# Minibinder substitutions against an archaeal gamma-butyrobetaine hydroxylase-like protein

The target is an archaeal gamma-butyrobetaine hydroxylase-like N-terminal domain-containing protein.

Target sequence: MSENNDLPQLNRLERKDESMLLTWSNKLEFELSYRTLLYWCPCAKCSPLRDYEDTASELESEIGKISLNKPKVSKVGRYALKFEFSEGCNSGIFTFERLYRLCNEENPDDGKPYVHGAW

Starting minibinder sequence: SPYREYFRFILRNRYLPIGDHVLFKPEEIYRFLRYLLASGELSGEEREIAEEIAEEIAEYLRSQ

The predicted pose of the binder on its target:
Amino acid sequence: MSENNDLPQLNRLERKDESMLLTWSNKLEFELSYRTLLYWCPCAKCSPLRDYEDTASELESEIGKISLNKPKVSKVGRYALKFEFSEGCNSGIFTFERLYRLCNEENPDDGKPYVHGAW
Amino acid sequence: SPYREYFRFILRNRYLPIGDHVLFKPEEIYRFLRYLLASGELSGEEREIAEEIAEEIAEYLRSQ
Repeated sequence: MSENNDLPQLNRLERKDESMLLTWSNKLEFELSYRTLLYWCPCAKCSPLRDYEDTASELESEIGKISLNKPKVSKVGRYALKFEFSEGCNSGIFTFERLYRLCNEENPDDGKPYVHGAW
Repeated sequence: SPYREYFRFILRNRYLPIGDHVLFKPEEIYRFLRYLLASGELSGEEREIAEEIAEEIAEYLRSQ
């Protein structure tokens, strides 16, 4: 996104059975599947697996086997959300910038973090 | 009462999960509080707490 002069803030999130709907302050709505979220988890266990073709393929395969339920969603400071799945990774802390890049189908590992306001 | 838990959560965390929704914007939380205040379901103490939180949010929004 080469022209985003006013980085959006997340207004609300709706948990669906296999995806979540994110509504942003720029009025855009995106549906983000839980399997995409799990694949792009930034935690120390998941992140290195994406560095190599064979481990990345294995990660995708293991995620495909997970029985999905709606995750618990909690806010971490003013900068991120934590997603806790009943099966799969429970350590996923996603910055709002990372979520927005995922919504736009961009590589989330290339982004810069930003924070929400006091409210 | 169930409403006191919502109020404590808002004050501690500044966002609100309700069912399958999570509200991050202060405007949406304000709207929820105004709905509760109009509902007639709050006790006097609960009403007082809800009004204080709503005023804090209103002040924040005016300062934007």

All structures and binding outcomes here are computational estimates, and none has been measured.

## Mutant 1: Val22→Ile and Pro26→Ala

With Val22→Ile and Pro26→Ala in the binder, predicted binding is much weaker than for the parent, the best design so far. In the parent, Val22 sits on a strand, forms a backbone hydrogen bond with target Leu13, and rests against target Leu13 and Val73. Binder Pro26, in the second helix, touches target Trp119. The mutant cannot be placed reliably on the target, so its contacts offer no explanation. The starting design remains the parent.

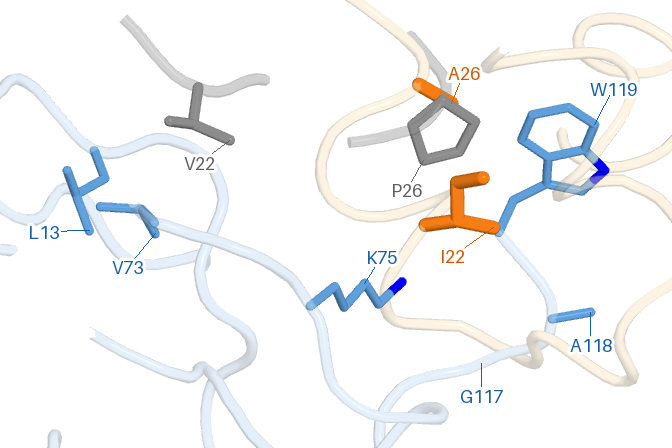
Val22→Ile and Pro26→Ala overlaid on the parent's pose, with old side chains gray, new ones orange, and target residues, including Leu13, Val73 and Trp119, blue. In every panel, a dashed line is a polar contact in that particular model; the description keeps to bonds found in a majority of the models.

## Mutant 2: Phe9→Tyr and Pro26→Ala

Combining Phe9→Tyr with Pro26→Ala is computed to be unfavorable. Binder Phe9, in the first helix, has no consistent target contact, and the mutant's binding mode is uncertain. Both mutants so far replace the proline beside target Trp119, which suggests that its ring or its backbone rigidity matters, although neither isolates that substitution. The parent is unchanged.

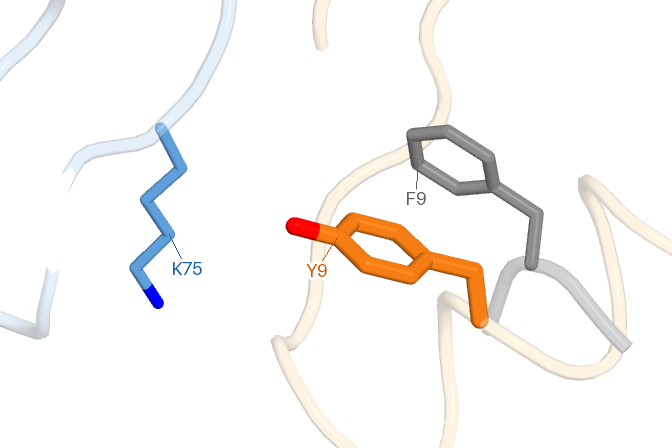
Phe9→Tyr, shown with target Lys75.

## Mutant 3: Leu11→Arg and Val22→Ile

Leu11→Arg and Val22→Ile together make predicted binding stronger. In the binder's first helix, Leu11 has no lasting target contact, while Arg11 just grazes target Trp119. Binder Ile22 keeps valine's backbone hydrogen bond to target Leu13 and its packing with target Leu13 and Val73.

Isoleucine shares the β-branching that suits a strand and adds a carbon, so it may fill this nonpolar site better. The contacts change too little to show which substitution is responsible. Both are carried into the new parent.

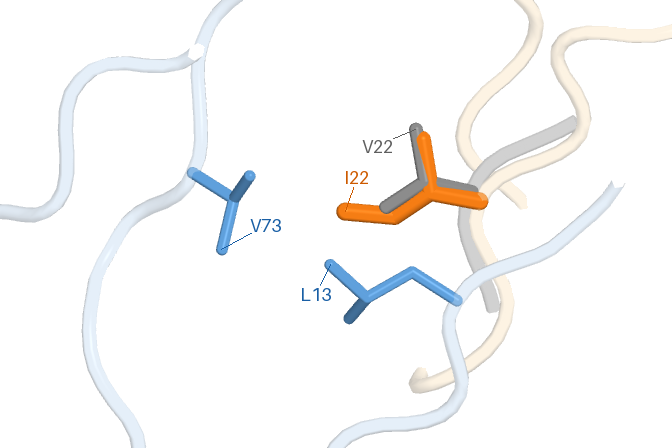
Val22→Ile beside target Leu13 and Val73.

## Mutant 4: Ile22→Leu and Ile29→Trp

The pair Ile22→Leu and Ile29→Trp is computed to be strongly unfavorable. Leucine matches isoleucine in size but branches farther from the backbone, which could spoil the fit against target Leu13 and Val73. Binder Ile29, in the second helix, has no consistent target contact, and a bulky tryptophan might crowd the binder's own fold. No dependable complex emerges to distinguish these possibilities, and the parent is kept.

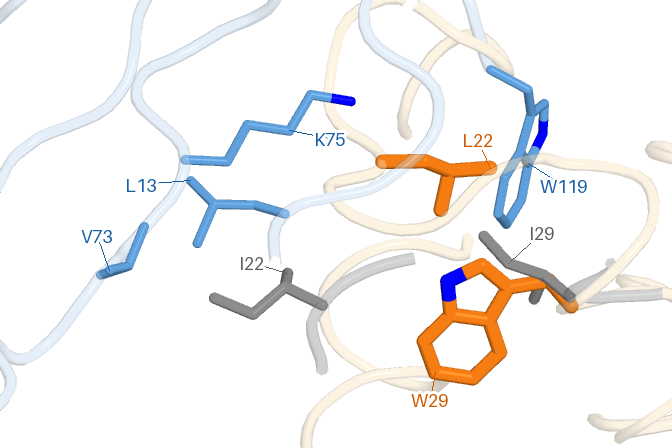
Ile22→Leu and Ile29→Trp superimposed on the parent's pose, with target Leu13, Val73, Lys75 and Trp119.

## Mutant 5: Ile22→Gln and Pro26→Ile

After Ile22→Gln and Pro26→Ile, predicted binding is far weaker, and neither is retained. The mutant has no well-defined position on the target, so any explanation rests on the old contacts. Glutamine would bring a polar amide to the nonpolar target residues Leu13 and Val73. Isoleucine at binder position 26 is hydrophobic but lacks the ring that lies against target Trp119.

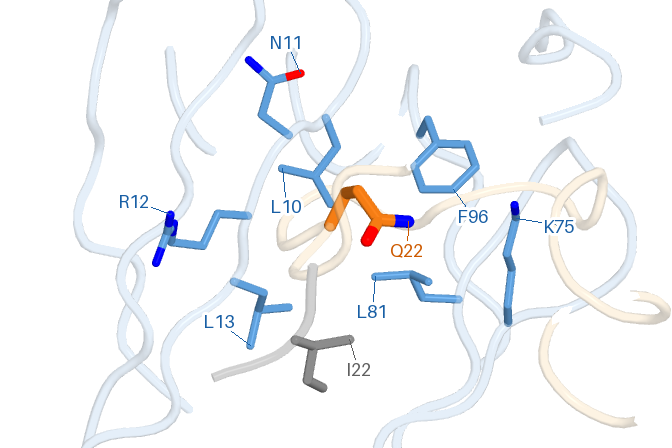
Ile22→Gln laid over the parent's pose, with target residues including Leu13, Leu81 and Phe96.

## Mutant 6: Ile22→Glu and Ile57→Met

Ile22→Glu with Ile57→Met gives much weaker predicted binding. Burying a carboxylate against target Leu13 and Val73 would strip it of water without supplying a countercharge. Binder Ile57, in the third helix, contacts target Trp119, and the more flexible methionine may support that ring less well. Both ideas are inferences, since the mutant's placement is unresolved. The parent stays.

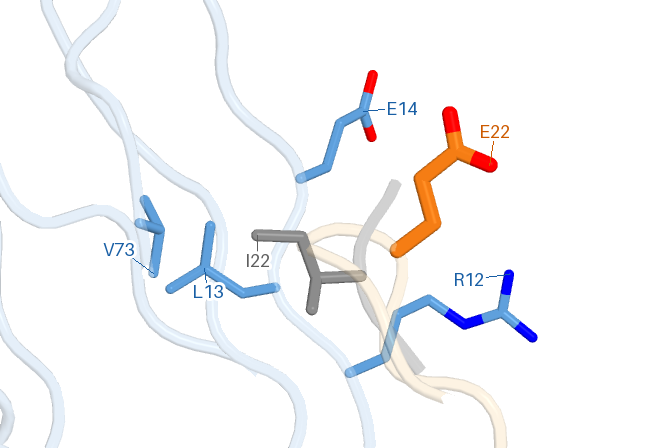
Ile22→Glu in the parent's pose, with target Arg12, Leu13, Glu14 and Val73.

## Mutant 7: His21→Gly and Phe24→Glu

Introducing His21→Gly and Phe24→Glu is computed to be highly unfavorable. Binder His21 lies on the strand against target Glu14. Binder Phe24, in the following loop, nestles among target Leu10, Asn11, Arg12, Lys75 and Leu81 and pairs its backbone with that of Asn11. Glycine may loosen the strand, while glutamate replaces a broad aromatic surface with a charge. The mutant yields no trustworthy complex and is set aside.

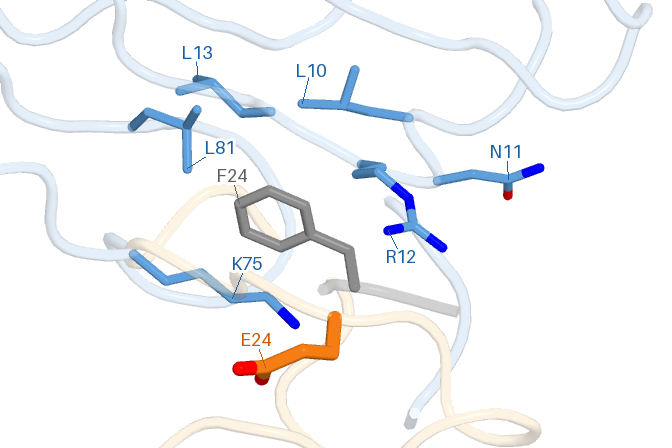
Phe24→Glu overlaid on the parent's pose, with target Leu10 through Leu13, Lys75 and Leu81.

## Mutant 8: Asp20→Phe and Glu28→Arg

When Asp20→Phe accompanies Glu28→Arg, predicted binding is far weaker. The binder's loop residue Asp20 forms salt bridges with target Arg15 and Lys70, plus a backbone hydrogen bond with Arg15. Binder Glu28, in the second helix, pairs with target Arg12. The new contacts are uncertain, but removing one negative charge and reversing the other probably suits this basic surface poorly. The parent keeps both acids.

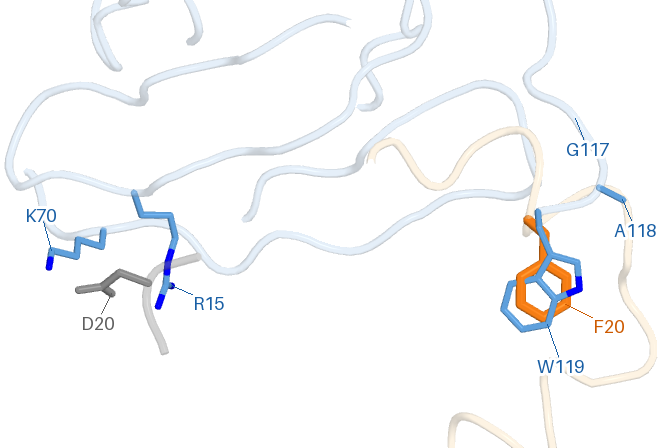
Asp20→Phe placed in the parent's pose, with target residues including Arg15 and Lys70.

## Mutant 9: Arg14→Val and Leu23→Asp

Arg14→Val plus Leu23→Asp is computed to be very unfavorable. From its loop, binder Arg14 lies against target Trp119 and hydrogen-bonds to the backbone of target Ala118, while its own backbone bonds to target Lys75. Valine lacks that reach. Binder Leu23 leans on target Arg12, and although aspartate could in principle pair with arginine, it is a poor strand former. No reliable arrangement is found to test either idea, and the parent stands.

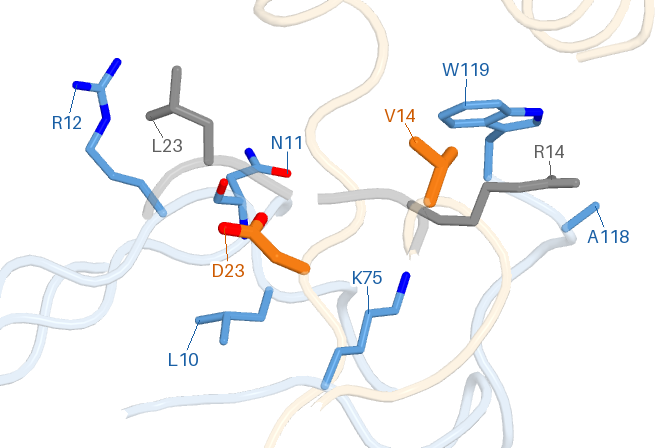
Arg14→Val and Leu23→Asp on the parent's pose, with target residues including Arg12, Lys75, Ala118 and Trp119.

## Mutant 10: His21→Gly and Ile22→Asp

His21→Gly and Ile22→Asp leave predicted binding much weaker, so both are discarded. These neighbors on the binder's strand normally contact target Glu14, Leu13 and Val73. Neither glycine nor aspartate favors a strand, so backbone pairing may suffer along with side-chain packing, though the mutant's geometry is too uncertain to confirm it.

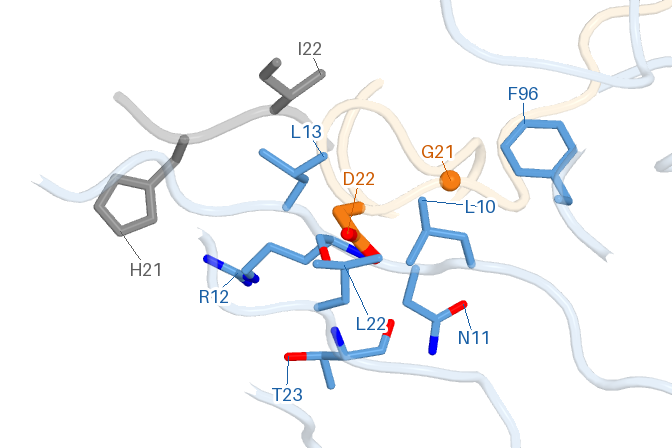
His21→Gly and Ile22→Asp superimposed on the parent's pose, with target residues including Arg12, Leu13 and Phe96.

## Mutant 11: Phe9→Tyr and Tyr15→Val

The combination of Phe9→Tyr and Tyr15→Val is computed to be favorable. Where binder Phe9 has no regular partner, Tyr9 hydrogen-bonds to the backbone of target Val73. In the binder's loop, Val15 keeps tyrosine's contact with target Lys75 but loses that with Ser74. Binder Lys25 also loses its backbone hydrogen bond to target Asn11.

The added hydroxyl plausibly outweighs these losses, which would point to Pro26→Ala as the liability in mutant 2, although the backgrounds differ. This mutant becomes the parent.

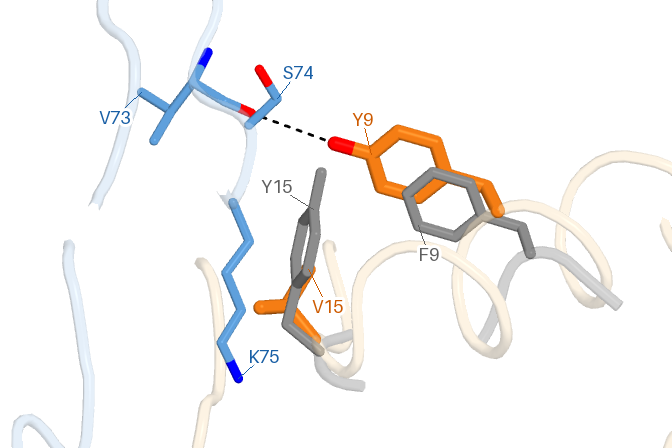
Phe9→Tyr and Tyr15→Val with target Val73, Ser74 and Lys75.

## Mutant 12: Arg14→Ile and Ile22→Gly

With Arg14→Ile and Ile22→Gly, predicted binding is far weaker. Glycine leaves no side chain to meet target Leu13 and Val73. At binder position 14, isoleucine, like valine before it, may be too short to reproduce arginine's contact with target Trp119. The mutant settles into no convincing binding mode and is not carried forward.

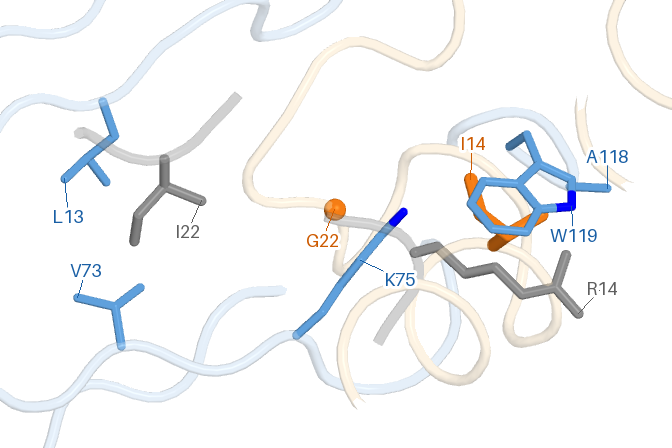
Arg14→Ile and Ile22→Gly laid over the parent's pose, with target residues including Leu13, Val73 and Trp119.

## Mutant 13: Tyr9→Val and Arg11→Ile

Tyr9→Val together with Arg11→Ile is computed to be unfavorable. Neither new side chain holds a target contact, so the hydrogen bond to target Val73 and the glancing touch on target Trp119 both disappear. Binder Arg14 also comes close to the like-charged target Arg78. The result fits a useful role for the tyrosine hydroxyl without isolating it, and the parent is retained.

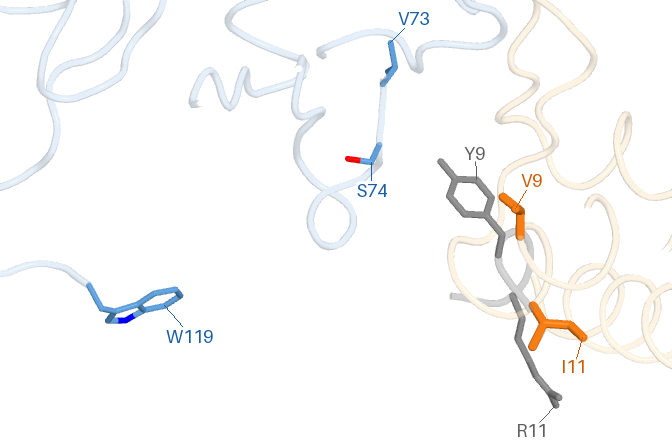
Tyr9→Val and Arg11→Ile with target Val73, Ser74 and Trp119.

## Mutant 14: Tyr9→Ile and Ile22→Val

Tyr9→Ile and Ile22→Val make predicted binding weaker. Binder position 9 again loses its bond to target Val73, while Val22 preserves the strand contacts and also touches target Arg15.

Elsewhere, binder Asn13 and Val15 gain contact with target Ser74, and Asn13 pairs its backbone with target Lys75. However, binder Asp20 loses its salt bridge to target Arg15, and binder Phe24 loses its hydrogen bond to target Asn11 and its packing with target Leu81. The gains apparently fail to cover the losses, and the parent stays.

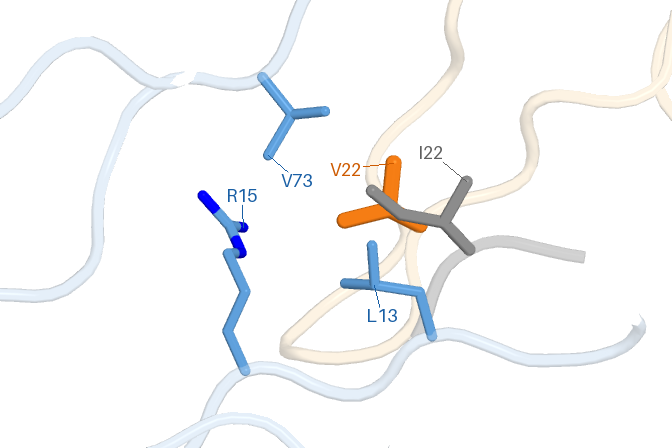
Ile22→Val with target Leu13, Arg15 and Val73.

## Mutant 15: Asp20→Tyr and Phe24→Asp

Pairing Asp20→Tyr with Phe24→Asp is computed to be strongly unfavorable. Tyrosine cannot form aspartate's salt bridges with target Arg15 and Lys70. In this parent, binder Phe24 has target Leu10, Leu81 and Phe96 among its neighbors, probably a poor setting for an acid. Net charge is unchanged, which suggests that the location of the charge matters. The mutant cannot be docked with confidence and is dropped.

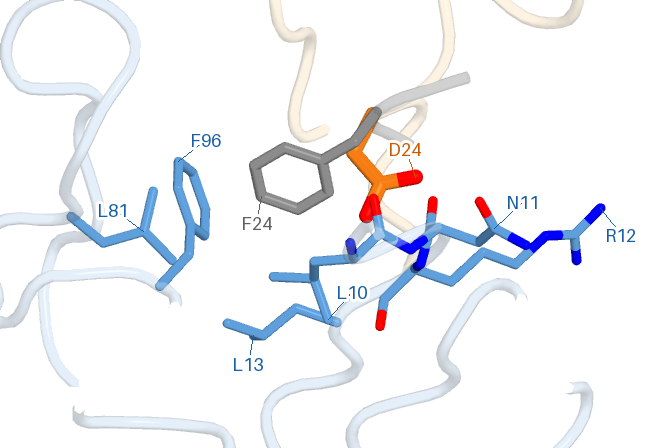
Phe24→Asp in the parent's pose, with target residues including Leu10, Leu81 and Phe96.

## Mutant 16: His21→Gly and Glu28→Ala

For His21→Gly with Glu28→Ala, predicted binding is much weaker. Histidine's packing against target Glu14 gives way to faint contacts with target Arg12, Leu13 and Glu14. Alanine forfeits the salt bridge to target Arg12, and binder Asp20 loses its bridge to target Arg15 as well. A looser strand and poorer charge pairing probably both contribute, and neither substitution is kept.

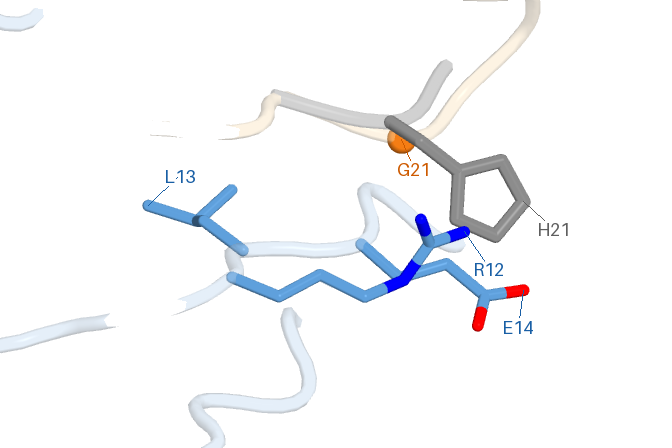
His21→Gly beside target Arg12, Leu13 and Glu14.

## Mutant 17: Phe24→Glu and Lys25→Gln

Phe24→Glu and Lys25→Gln are computed to be highly unfavorable together. In the parent, the loop residue Lys25 touches target Asn11, but the mutant's contacts cannot be assigned reliably. An acid at binder position 24 has now fared badly with three different companion substitutions, making loss of the phenyl ring from its largely nonpolar site the likely common cause. The parent is unchanged.

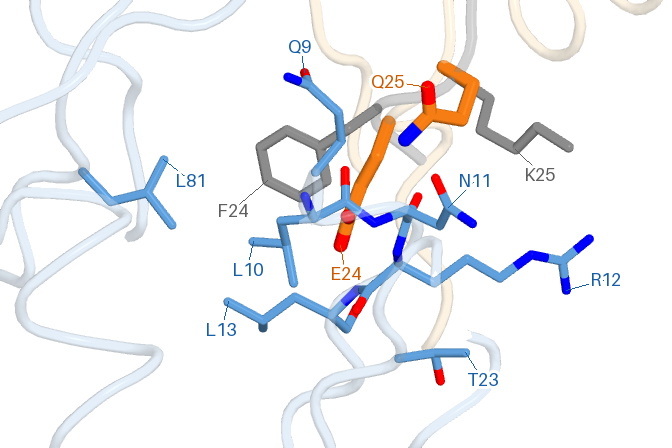
Phe24→Glu and Lys25→Gln overlaid on the parent's pose, with target residues including Leu10, Asn11 and Leu81.

## Mutant 18: Ile53→Tyr and Glu56→Leu

Ile53→Tyr and Glu56→Leu, both in the binder's third helix, give far weaker predicted binding. Ile53 sits against target Trp119 and Glu56 brushes it, whereas neither replacement maintains a target contact. The larger tyrosine may not fit where isoleucine does, disturbing the surface that receives the tryptophan, though leucine could also contribute. The parent is kept.

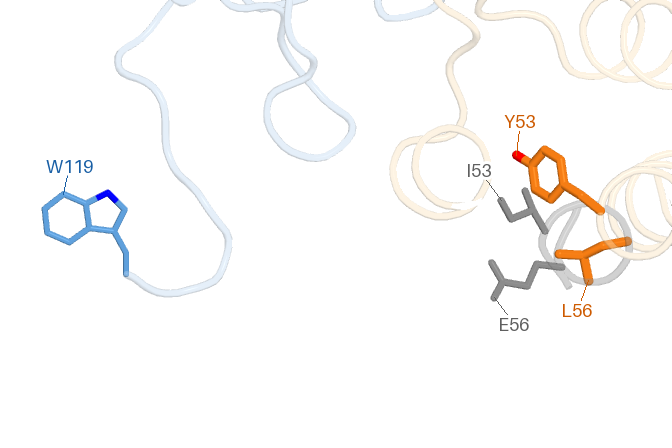
Ile53→Tyr and Glu56→Leu with target Trp119.

## Mutant 19: Val15→Tyr and Glu56→Tyr

With Val15→Tyr and Glu56→Tyr, predicted binding is stronger, and both are adopted. Binder Tyr15 covers target Ser74 as well as Lys75. The backbones of binder Asn13 and Arg14 gain hydrogen bonds to target Lys75, and Asn13 also rests against it. Binder Tyr56, like the glutamate it replaces, only skims target Trp119. A better-seated loop is a plausible explanation, but the two substitutions are not tested separately.

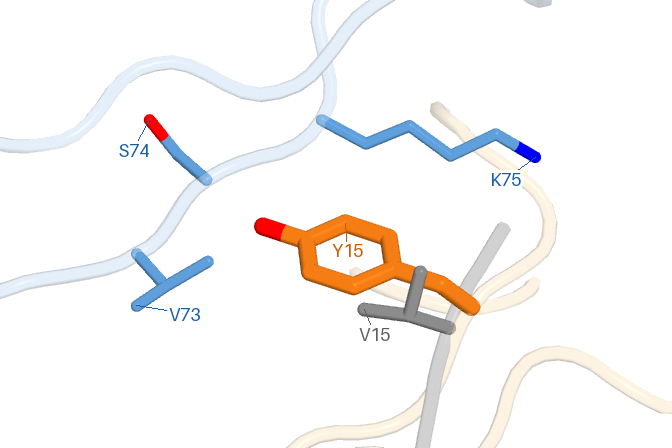
Val15→Tyr with target Val73, Ser74 and Lys75.

## The design with Phe9→Tyr, Leu11→Arg, Val22→Ile and Glu56→Tyr

Mutant 19 is the best of the series. Its predicted binding is much stronger than that of the starting design, and its interface is modelled with confidence.

Final sequence: SPYREYFRYIRRNRYLPIGDHILFKPEEIYRFLRYLLASGELSGEEREIAEEIAEYIAEYLRSQ

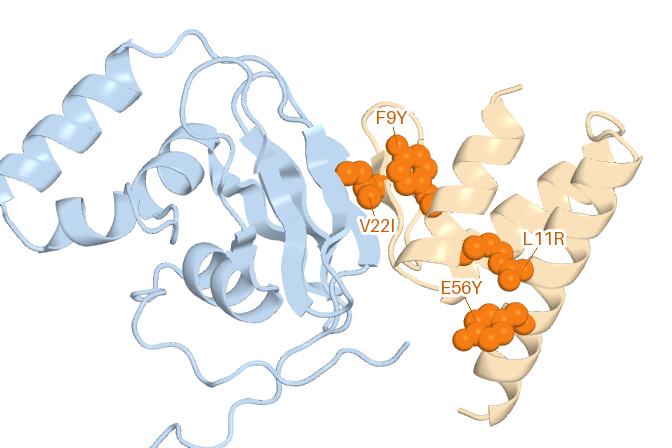
The whole final complex, with the target pale blue, the binder pale orange, and side chains that differ from the start as orange spheres.

## What this target wants from a binder

Because the substitutions come in pairs, preferences at single positions are inferences. The predictions favor a binder segment, positions 20 to 25, whose backbone pairs with target Asn11, Leu13 and Arg15. Within it, they favor a β-branched hydrophobic residue at 22, probably isoleucine, against target Leu13 and Val73, and phenylalanine at 24 against target Leu10 and Leu81, with binder His21 and Leu23 retained. Acids are preferred at binder position 20, facing target Arg15 and Lys70, and at 28, facing target Arg12.

Along target Val73 to Lys75, the predictions favor tyrosine at binder position 9, which can reach the target backbone, and tyrosine at 15, although valine is tolerated there. Around target Trp119, they favor the surface formed by binder Arg14, Pro26, Ile29, Ile57 and Tyr60. Binder Arg11 and Tyr56 make at most slight contact, so their contributions remain unclear.

The predictions argue against polar residues, glycine and possibly even leucine at binder position 22, acids at 23 or 24, and glycine at 21. They also disfavor designs that remove the acids at 20 or 28, shorten Arg14, replace Pro26, or put large aromatic rings at 29 or 53.